The target is the bacterial small ribosomal subunit protein bS6: MPLYEHVMIARQDLSNTQAEGLIEHFGTVLSDNGGKLVDHEYWGVKTMAYKINKNRKGHYAFLRSDAPAPAVHEMERLMRLHDDVMRVLTIKVDEHAELPSVQMQKREERGDRRERR

The starting design is an antibody Fv, numbered sequentially along each chain: VH: QVQLQQPGAELVKPGASVKMSCKASGYIGLTTAFTWVKQRPGQGLEWIGDIFPRIGMVNYNEKFKSKATLTVDTSSSTAYMQLRSLTSEDSAVYYCARSEVVGPRGELAIDYWGQGTSVTVSS VL: DIVLTQSPVSLAVSLGQRATISCRASESVYSSGYNYLYWYQQKPGQAPKLLIYRASNLASGIPARFSGSGSRTDFTLTIHPVEADDVATYYCQQSNKLPYTFGGGTKLEIK

Modelled complex:
Amino acid sequence: MPLYEHVMIARQDLSNTQAEGLIEHFGTVLSDNGGKLVDHEYWGVKTMAYKINKNRKGHYAFLRSDAPAPAVHEMERLMRLHDDVMRVLTIKVDEHAELPSVQMQKREERGDRRERR
Amino acid sequence: QVQLQQPGAELVKPGASVKMSCKASGYIGLTTAFTWVKQRPGQGLEWIGDIFPRIGMVNYNEKFKSKATLTVDTSSSTAYMQLRSLTSEDSAVYYCARSEVVGPRGELAIDYWGQGTSVTVSS
Amino acid sequence: DIVLTQSPVSLAVSLGQRATISCRASESVYSSGYNYLYWYQQKPGQAPKLLIYRASNLASGIPARFSGSGSRTDFTLTIHPVEADDVATYYCQQSNKLPYTFGGGTKLEIK
Repeated sequence: MPLYEHVMIARQDLSNTQAEGLIEHFGTVLSDNGGKLVDHEYWGVKTMAYKINKNRKGHYAFLRSDAPAPAVHEMERLMRLHDDVMRVLTIKVDEHAELPSVQMQKREERGDRRERR
Repeated sequence: QVQLQQPGAELVKPGASVKMSCKASGYIGLTTAFTWVKQRPGQGLEWIGDIFPRIGMVNYNEKFKSKATLTVDTSSSTAYMQLRSLTSEDSAVYYCARSEVVGPRGELAIDYWGQGTSVTVSS
Repeated sequence: DIVLTQSPVSLAVSLGQRATISCRASESVYSSGYNYLYWYQQKPGQAPKLLIYRASNLASGIPARFSGSGSRTDFTLTIHPVEADDVATYYCQQSNKLPYTFGGGTKLEIK
């Protein structure tokens, strides 16, 4: 299936937990429509180069999907309608950037964050 | 593969501003950034800031926040840095570089460097 | 700010021998499973070039005689065997915490 990368920017005044909840919600939208959220990264509150609705900051989340185009379009449609989402950007990719992503890190962290030392 | 073209030299007067360009070839993804670094002889390297052309994210070193403005033109894959209120302390080589996200908080790794622009502020 | 201290400031190494360059961070550069520490080579009159990313990963096109090791606050760049082309200044850099910072550099010369 096609590979996509997405950036979702959520409004500044959400908590980190609320912003991460948006990522989970839209991952479910992809899976309900025949796609898959392969991986995601929550970058936290970051500064924007230009303002969106008077906001200079937003919650940045990076998403990797393996999904048919209709599933991606539905996710994007719902993101654009969501009161907490200020912007979504999507590109179709053949592979990720040459320097490694944090995919290995995120898999390990999500599964076994609890310490066993 | 990836190349970053910067003008070689700028001679400017104290108090003036300079705007320098950095044109990238190659792939620019959502997680790709332009990073700017200052190098003065004998003082090593200082990170100025970075800007993500596709997603509009920017980070500034607080030391340079009042000195530098980073902008991009995504259609031409060109980044710009404007330095204002120039003094002799601003005489340096200024590198632009391509960076990529390598961490879950948007941490960058600097991948490829331009050849640098030598700025000389005449005394 | 995370201060990176490199040692030695300079070193001279015979061709074919091992060069070892140290970088010590004032705070850990480890988070979320990775050490956000990088090594660059800068030859006279040239831009820096990435050698090692995230402490121990060899960048594309870099010879295997370069290697990185270490964790959290103590890191090492190793060059073995040293070749004439390796005459340069070497910098460590961290991206764990803003502002990103560089070490002061280590100049490598051939004996």

The site is a face of the target's β-sheet, including V7, W43, Y60, F62 and L89, with the adjoining stretch from K46 to A49. The heavy-chain CDRs make most of the starting contacts. All structures and binding effects here are computed, and none has been measured. Each mutant is compared with its parent, the best design so far.

Heavy-chain Y112R changes a CDR-H3 tyrosine that has no steady target contact. By the model's reckoning, the mutant binds about as well as the parent, which is kept. The pose shifts, but the arginine finds no lasting partner either.

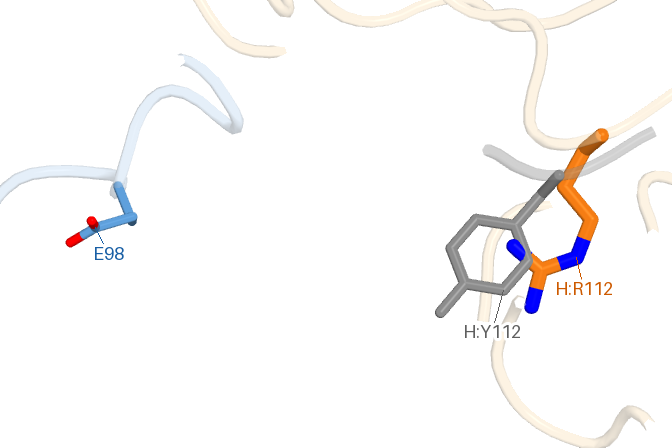
Heavy-chain Y112R near target E98, with the old side chain gray, the new one orange and target residues blue. Here and below, any dashes link polar atoms that lie close in one sampled model; the text goes by what most predictions agree on, which may be fewer bonds.

Light-chain Y53P replaces a framework tyrosine, just before CDR-L2, that rests against target L99. The predicted effect is to improve binding, and the mutant becomes the parent. Proline makes no steady contact here, so the contacts do not explain the gain. Removing the bulky ring may let the partners settle into the shifted pose.

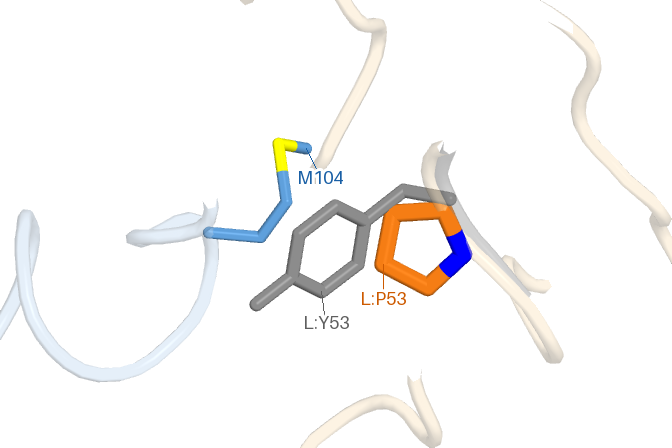
Light-chain Y53P near target M104, with the old binder overlaid on the new pose.

Light-chain N57D alters a CDR-L2 asparagine with no stable hold on the target. Predicted affinity falls sharply, and the mutation is dropped. Aspartate makes no steady contact either, and the pose shifts. The side chains are nearly the same shape, so the new negative charge is a plausible cause.

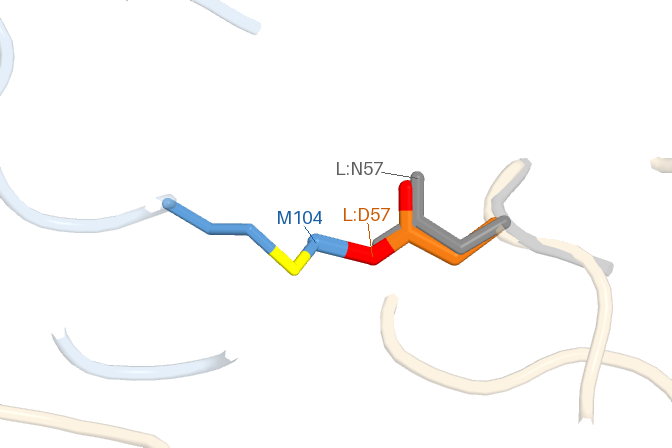
Light-chain N57D near target M104, with the old binder overlaid on the new pose.

Heavy-chain P104A changes a CDR-H3 proline that lies against target E41. The model makes this mutant a stronger binder than the parent, and it is carried forward. Alanine keeps the E41 contact in a shifted pose. The benefit may come from freeing the loop backbone from the proline ring.

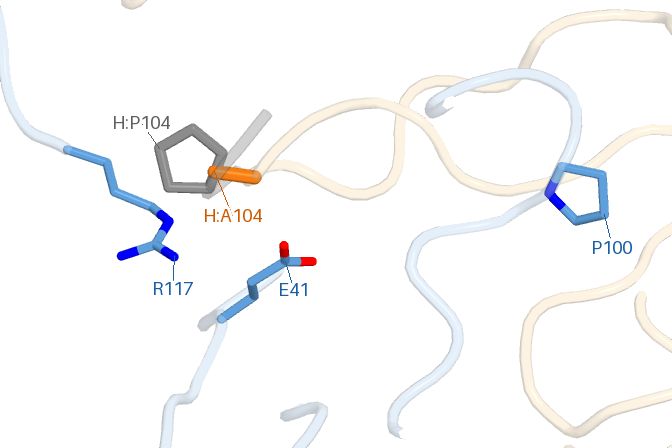
Heavy-chain P104A with target E41, P100 and R117.

Heavy-chain I51V + light-chain N57G shortens a CDR-H2 isoleucine that grazes target A49 and removes the asparagine side chain, which in this parent touches target Q105. The pair is predicted to reduce binding and is not kept. Valine still brushes A49, glycine loses Q105, and the pose shifts. Poorer support for CDR-H2 or a looser CDR-L2 could be responsible, and the mutant cannot separate them.

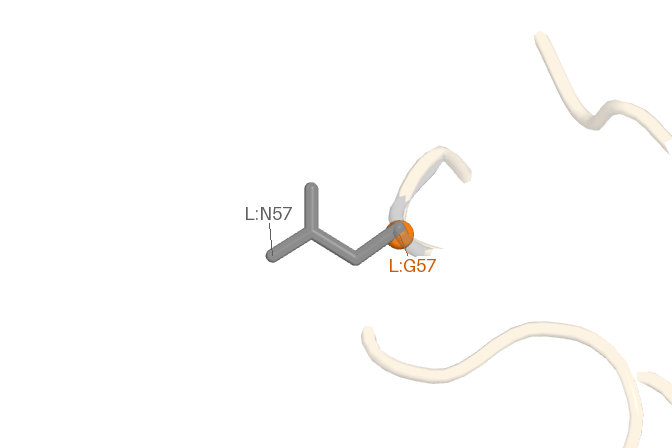
Light-chain N57G, with the old binder overlaid on the new pose and no target residue close enough to draw.

Heavy-chain E100L makes a CDR-H3 glutamate hydrophobic at a position without steady target contact. Computed affinity stays about where it was, so the parent stands. Leucine finds no partner. As the pose shifts, light-chain Y34 and R54 meet target M104, with Y34 hydrogen-bonding to its backbone, but these additions bring no evident benefit.

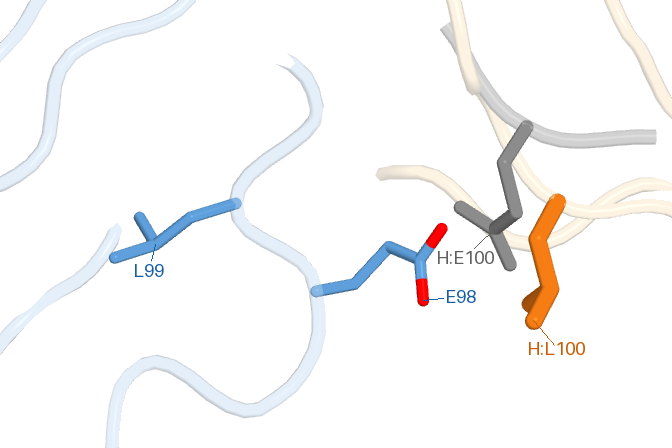
Heavy-chain E100L near target E98 and L99.

Light-chain A55G removes a CDR-L2 methyl group that does not engage the target. In the model, the mutant is about as good a binder as the parent and does not replace it. The pose shifts, and glycine also stays out of contact, so the methyl seems dispensable.

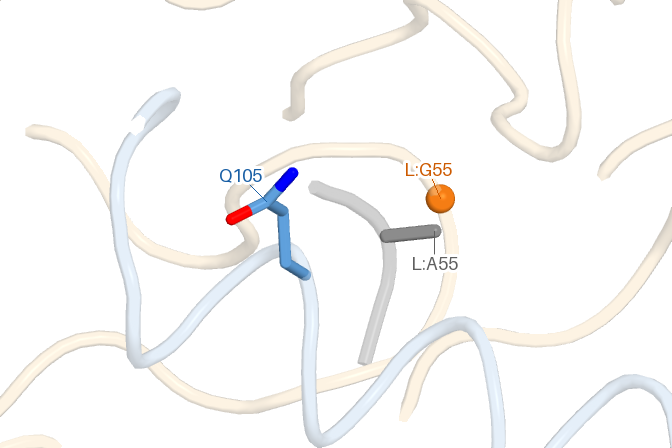
Light-chain A55G near target Q105.

Light-chain N35E puts an acid in CDR-L1, where the asparagine has no regular target partner. The expected effect on binding is essentially nothing, and the parent is retained. Glutamate forms no steady contact in the shifted pose, and its charge probably remains in solvent.

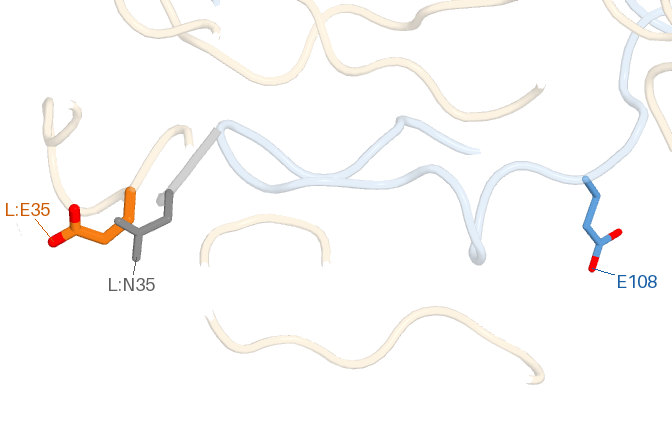
Light-chain N35E near target E108.

Light-chain N57T replaces the asparagine beside target Q105 with a branched, neutral residue. Predicted affinity holds level, and the parent stays. The pose shifts and threonine loses Q105, so that contact appears to be worth little. This weakens the case that losing Q105 hurt the glycine-containing mutant, and fits charge being the trouble with aspartate.

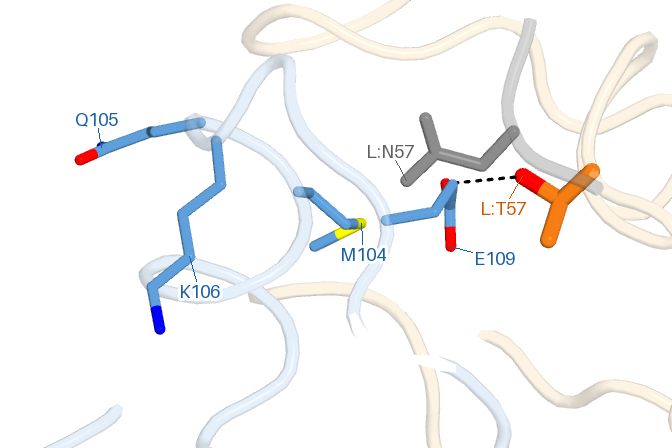
Light-chain N57T with target M104, Q105, K106 and E109.

Light-chain R54Y + S56E changes two CDR-L2 residues: the arginine lies against target Q105 and hydrogen-bonds to it, while the serine has no steady contact. The model rates the mutant on a par with the parent, which remains in place. Tyrosine instead meets target P100 and V102, and glutamate stays unengaged. Hydrophobic packing may offset the lost polar contact, or neither may matter much.

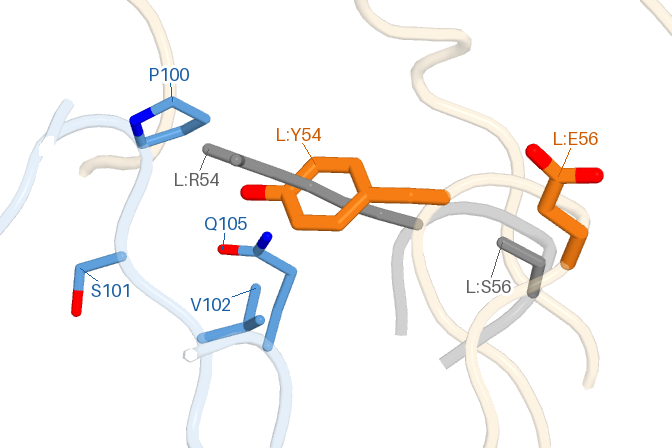
Light-chain R54Y + S56E with target P100, S101, V102 and Q105.

Heavy-chain L30N changes a CDR-H1 leucine nestled among target E5, H6, V7, L89 and I91. The computed effect is a large reduction in binding, and the mutant is discarded. Asparagine retains only V7, and the pose shifts. A polar amide probably covers this largely hydrophobic patch poorly and pays a price for shedding water.

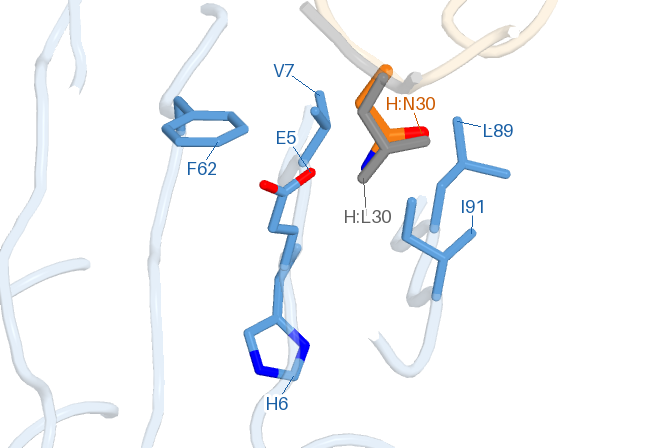
Heavy-chain L30N with target E5, H6, V7, F62, L89 and I91.

Light-chain Y30F removes the hydroxyl from a CDR-L1 tyrosine with no sustained target contact. Modelled affinity is about unchanged, as the parent is kept. Phenylalanine is equally uninvolved, suggesting that the hydroxyl contributes little.

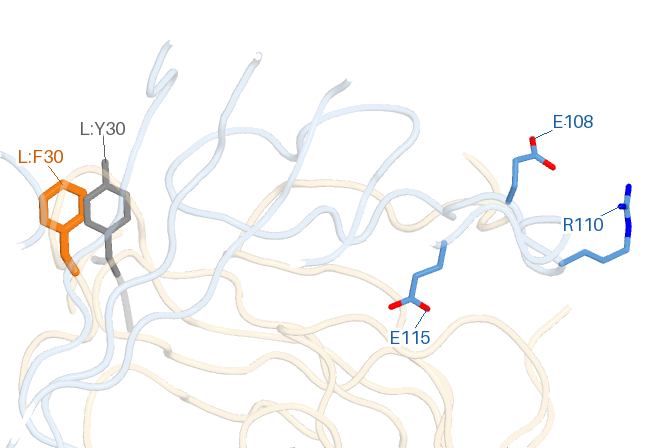
Light-chain Y30F near target E108, R110 and E115.

Heavy-chain G56Y + M57I changes neighbours in CDR-H2. The glycine makes a backbone-to-backbone hydrogen bond with target A49. The methionine sits against target W43, K46 and Y60, with a backbone hydrogen bond to Y60. By the model's reckoning, the mutant is a stronger binder, and it becomes the parent. In the shifted pose, tyrosine keeps the A49 bond and reaches target I9, Y50 and L89. Isoleucine preserves methionine's packing but not its hydrogen bond. The ring plausibly fills vacant hydrophobic space, though neither mutation is tested alone.

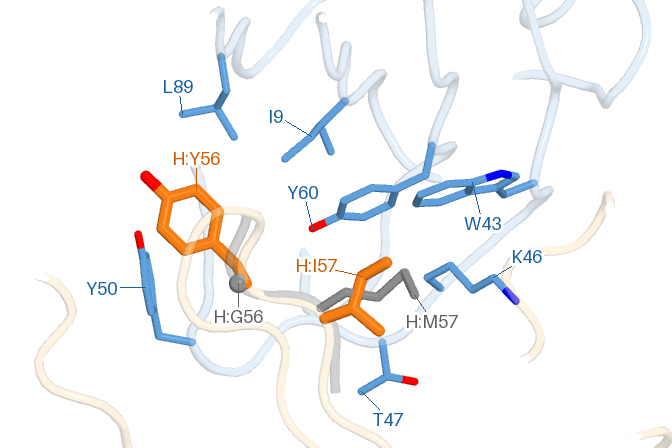
Heavy-chain G56Y + M57I with target I9, W43, K46, T47, Y50, Y60 and L89.

Heavy-chain Y27A + I55V trims a CDR-H1 tyrosine that skims target E5, I91 and V93, and a CDR-H2 isoleucine that contacts target V7, W43, Y60 and L89. The pair is predicted to reduce binding greatly and is rejected. Alanine loses its light contacts, while valine loses W43 but keeps the rest, including a backbone hydrogen bond to Y60. The pose shifts, and light-chain P53 loses a contact it has acquired with target M104. Thinner packing on the sheet is a likely cause, but the tyrosine may also support its own loop, so the blame cannot be assigned.

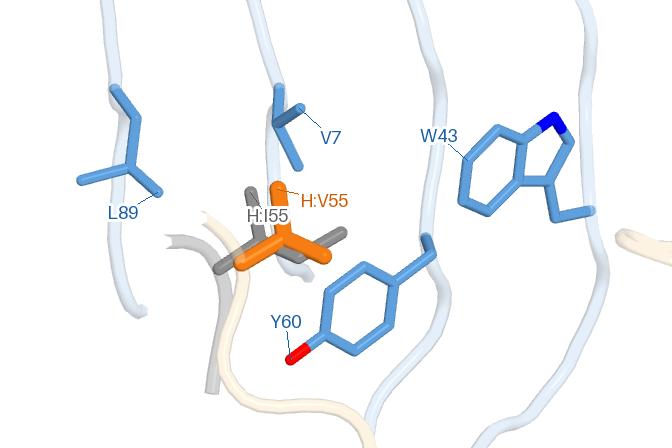
Heavy-chain I55V with target V7, W43, Y60 and L89.

Heavy-chain G103F adds a ring to a CDR-H3 glycine that just reaches target E41 and W43. Predicted affinity drops steeply, and the parent is kept. The binder adopts a different pose, with phenylalanine against target A97. The original pose probably lacks room for the ring, or the loop needs glycine's backbone freedom.

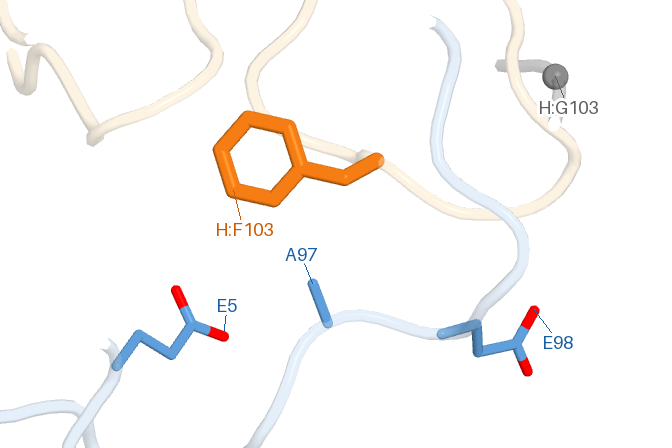
Heavy-chain G103F with target E5, A97 and E98, with the old binder overlaid on the new pose.

The best design carries heavy-chain G56Y + M57I + P104A and light-chain Y53P. It is predicted to bind far better than the start, with a confidently modelled interface: VH: QVQLQQPGAELVKPGASVKMSCKASGYIGLTTAFTWVKQRPGQGLEWIGDIFPRIYIVNYNEKFKSKATLTVDTSSSTAYMQLRSLTSEDSAVYYCARSEVVGARGELAIDYWGQGTSVTVSS VL: DIVLTQSPVSLAVSLGQRATISCRASESVYSSGYNYLYWYQQKPGQAPKLLIPRASNLASGIPARFSGSGSRTDFTLTIHPVEADDVATYYCQQSNKLPYTFGGGTKLEIK

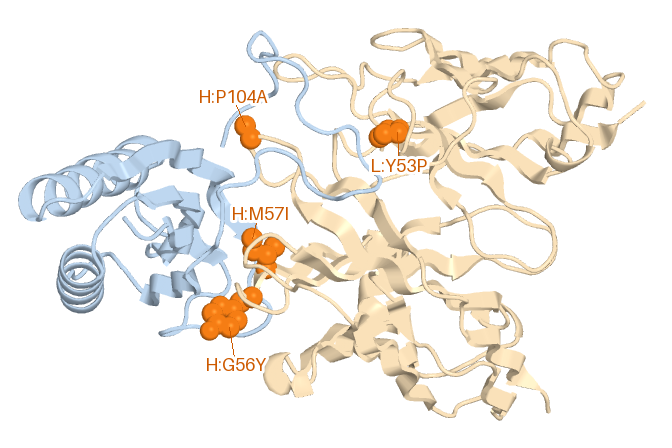
The final complex, with the target pale blue, the binder pale orange and side chains that differ from the start as orange spheres.

The predictions favor full hydrophobic coverage of the target's sheet. Heavy-chain L30 covers target V7, L89 and I91, while heavy-chain T31 and V101 meet target W43. In CDR-H2, the favored arrangement is isoleucine at 55, an aromatic ring at 56 reaching target I9, Y50 and L89, and an aliphatic residue at 57. Backbone hydrogen bonds from heavy-chain 55, 56, 58 and 105 to target Y60, A49, T47 and K46, respectively, accompany this packing.

In CDR-H3, the predictions favor small residues, glycine at 103 and alanine at 104. On the light chain they favor proline over tyrosine at 53 and a neutral polar residue at 57. CDR-H3 and the region around CDR-L2 also meet the target's tail from P100 to M104, but gaining contacts there does not reliably improve computed binding, and the CDR-L1 changes make little difference. The changes they disfavor are a polar residue at heavy-chain 30, a bulky one at heavy-chain 103, aspartate at light-chain 57, and trimming heavy-chain 27 with 55, or heavy-chain 51 with light-chain 57.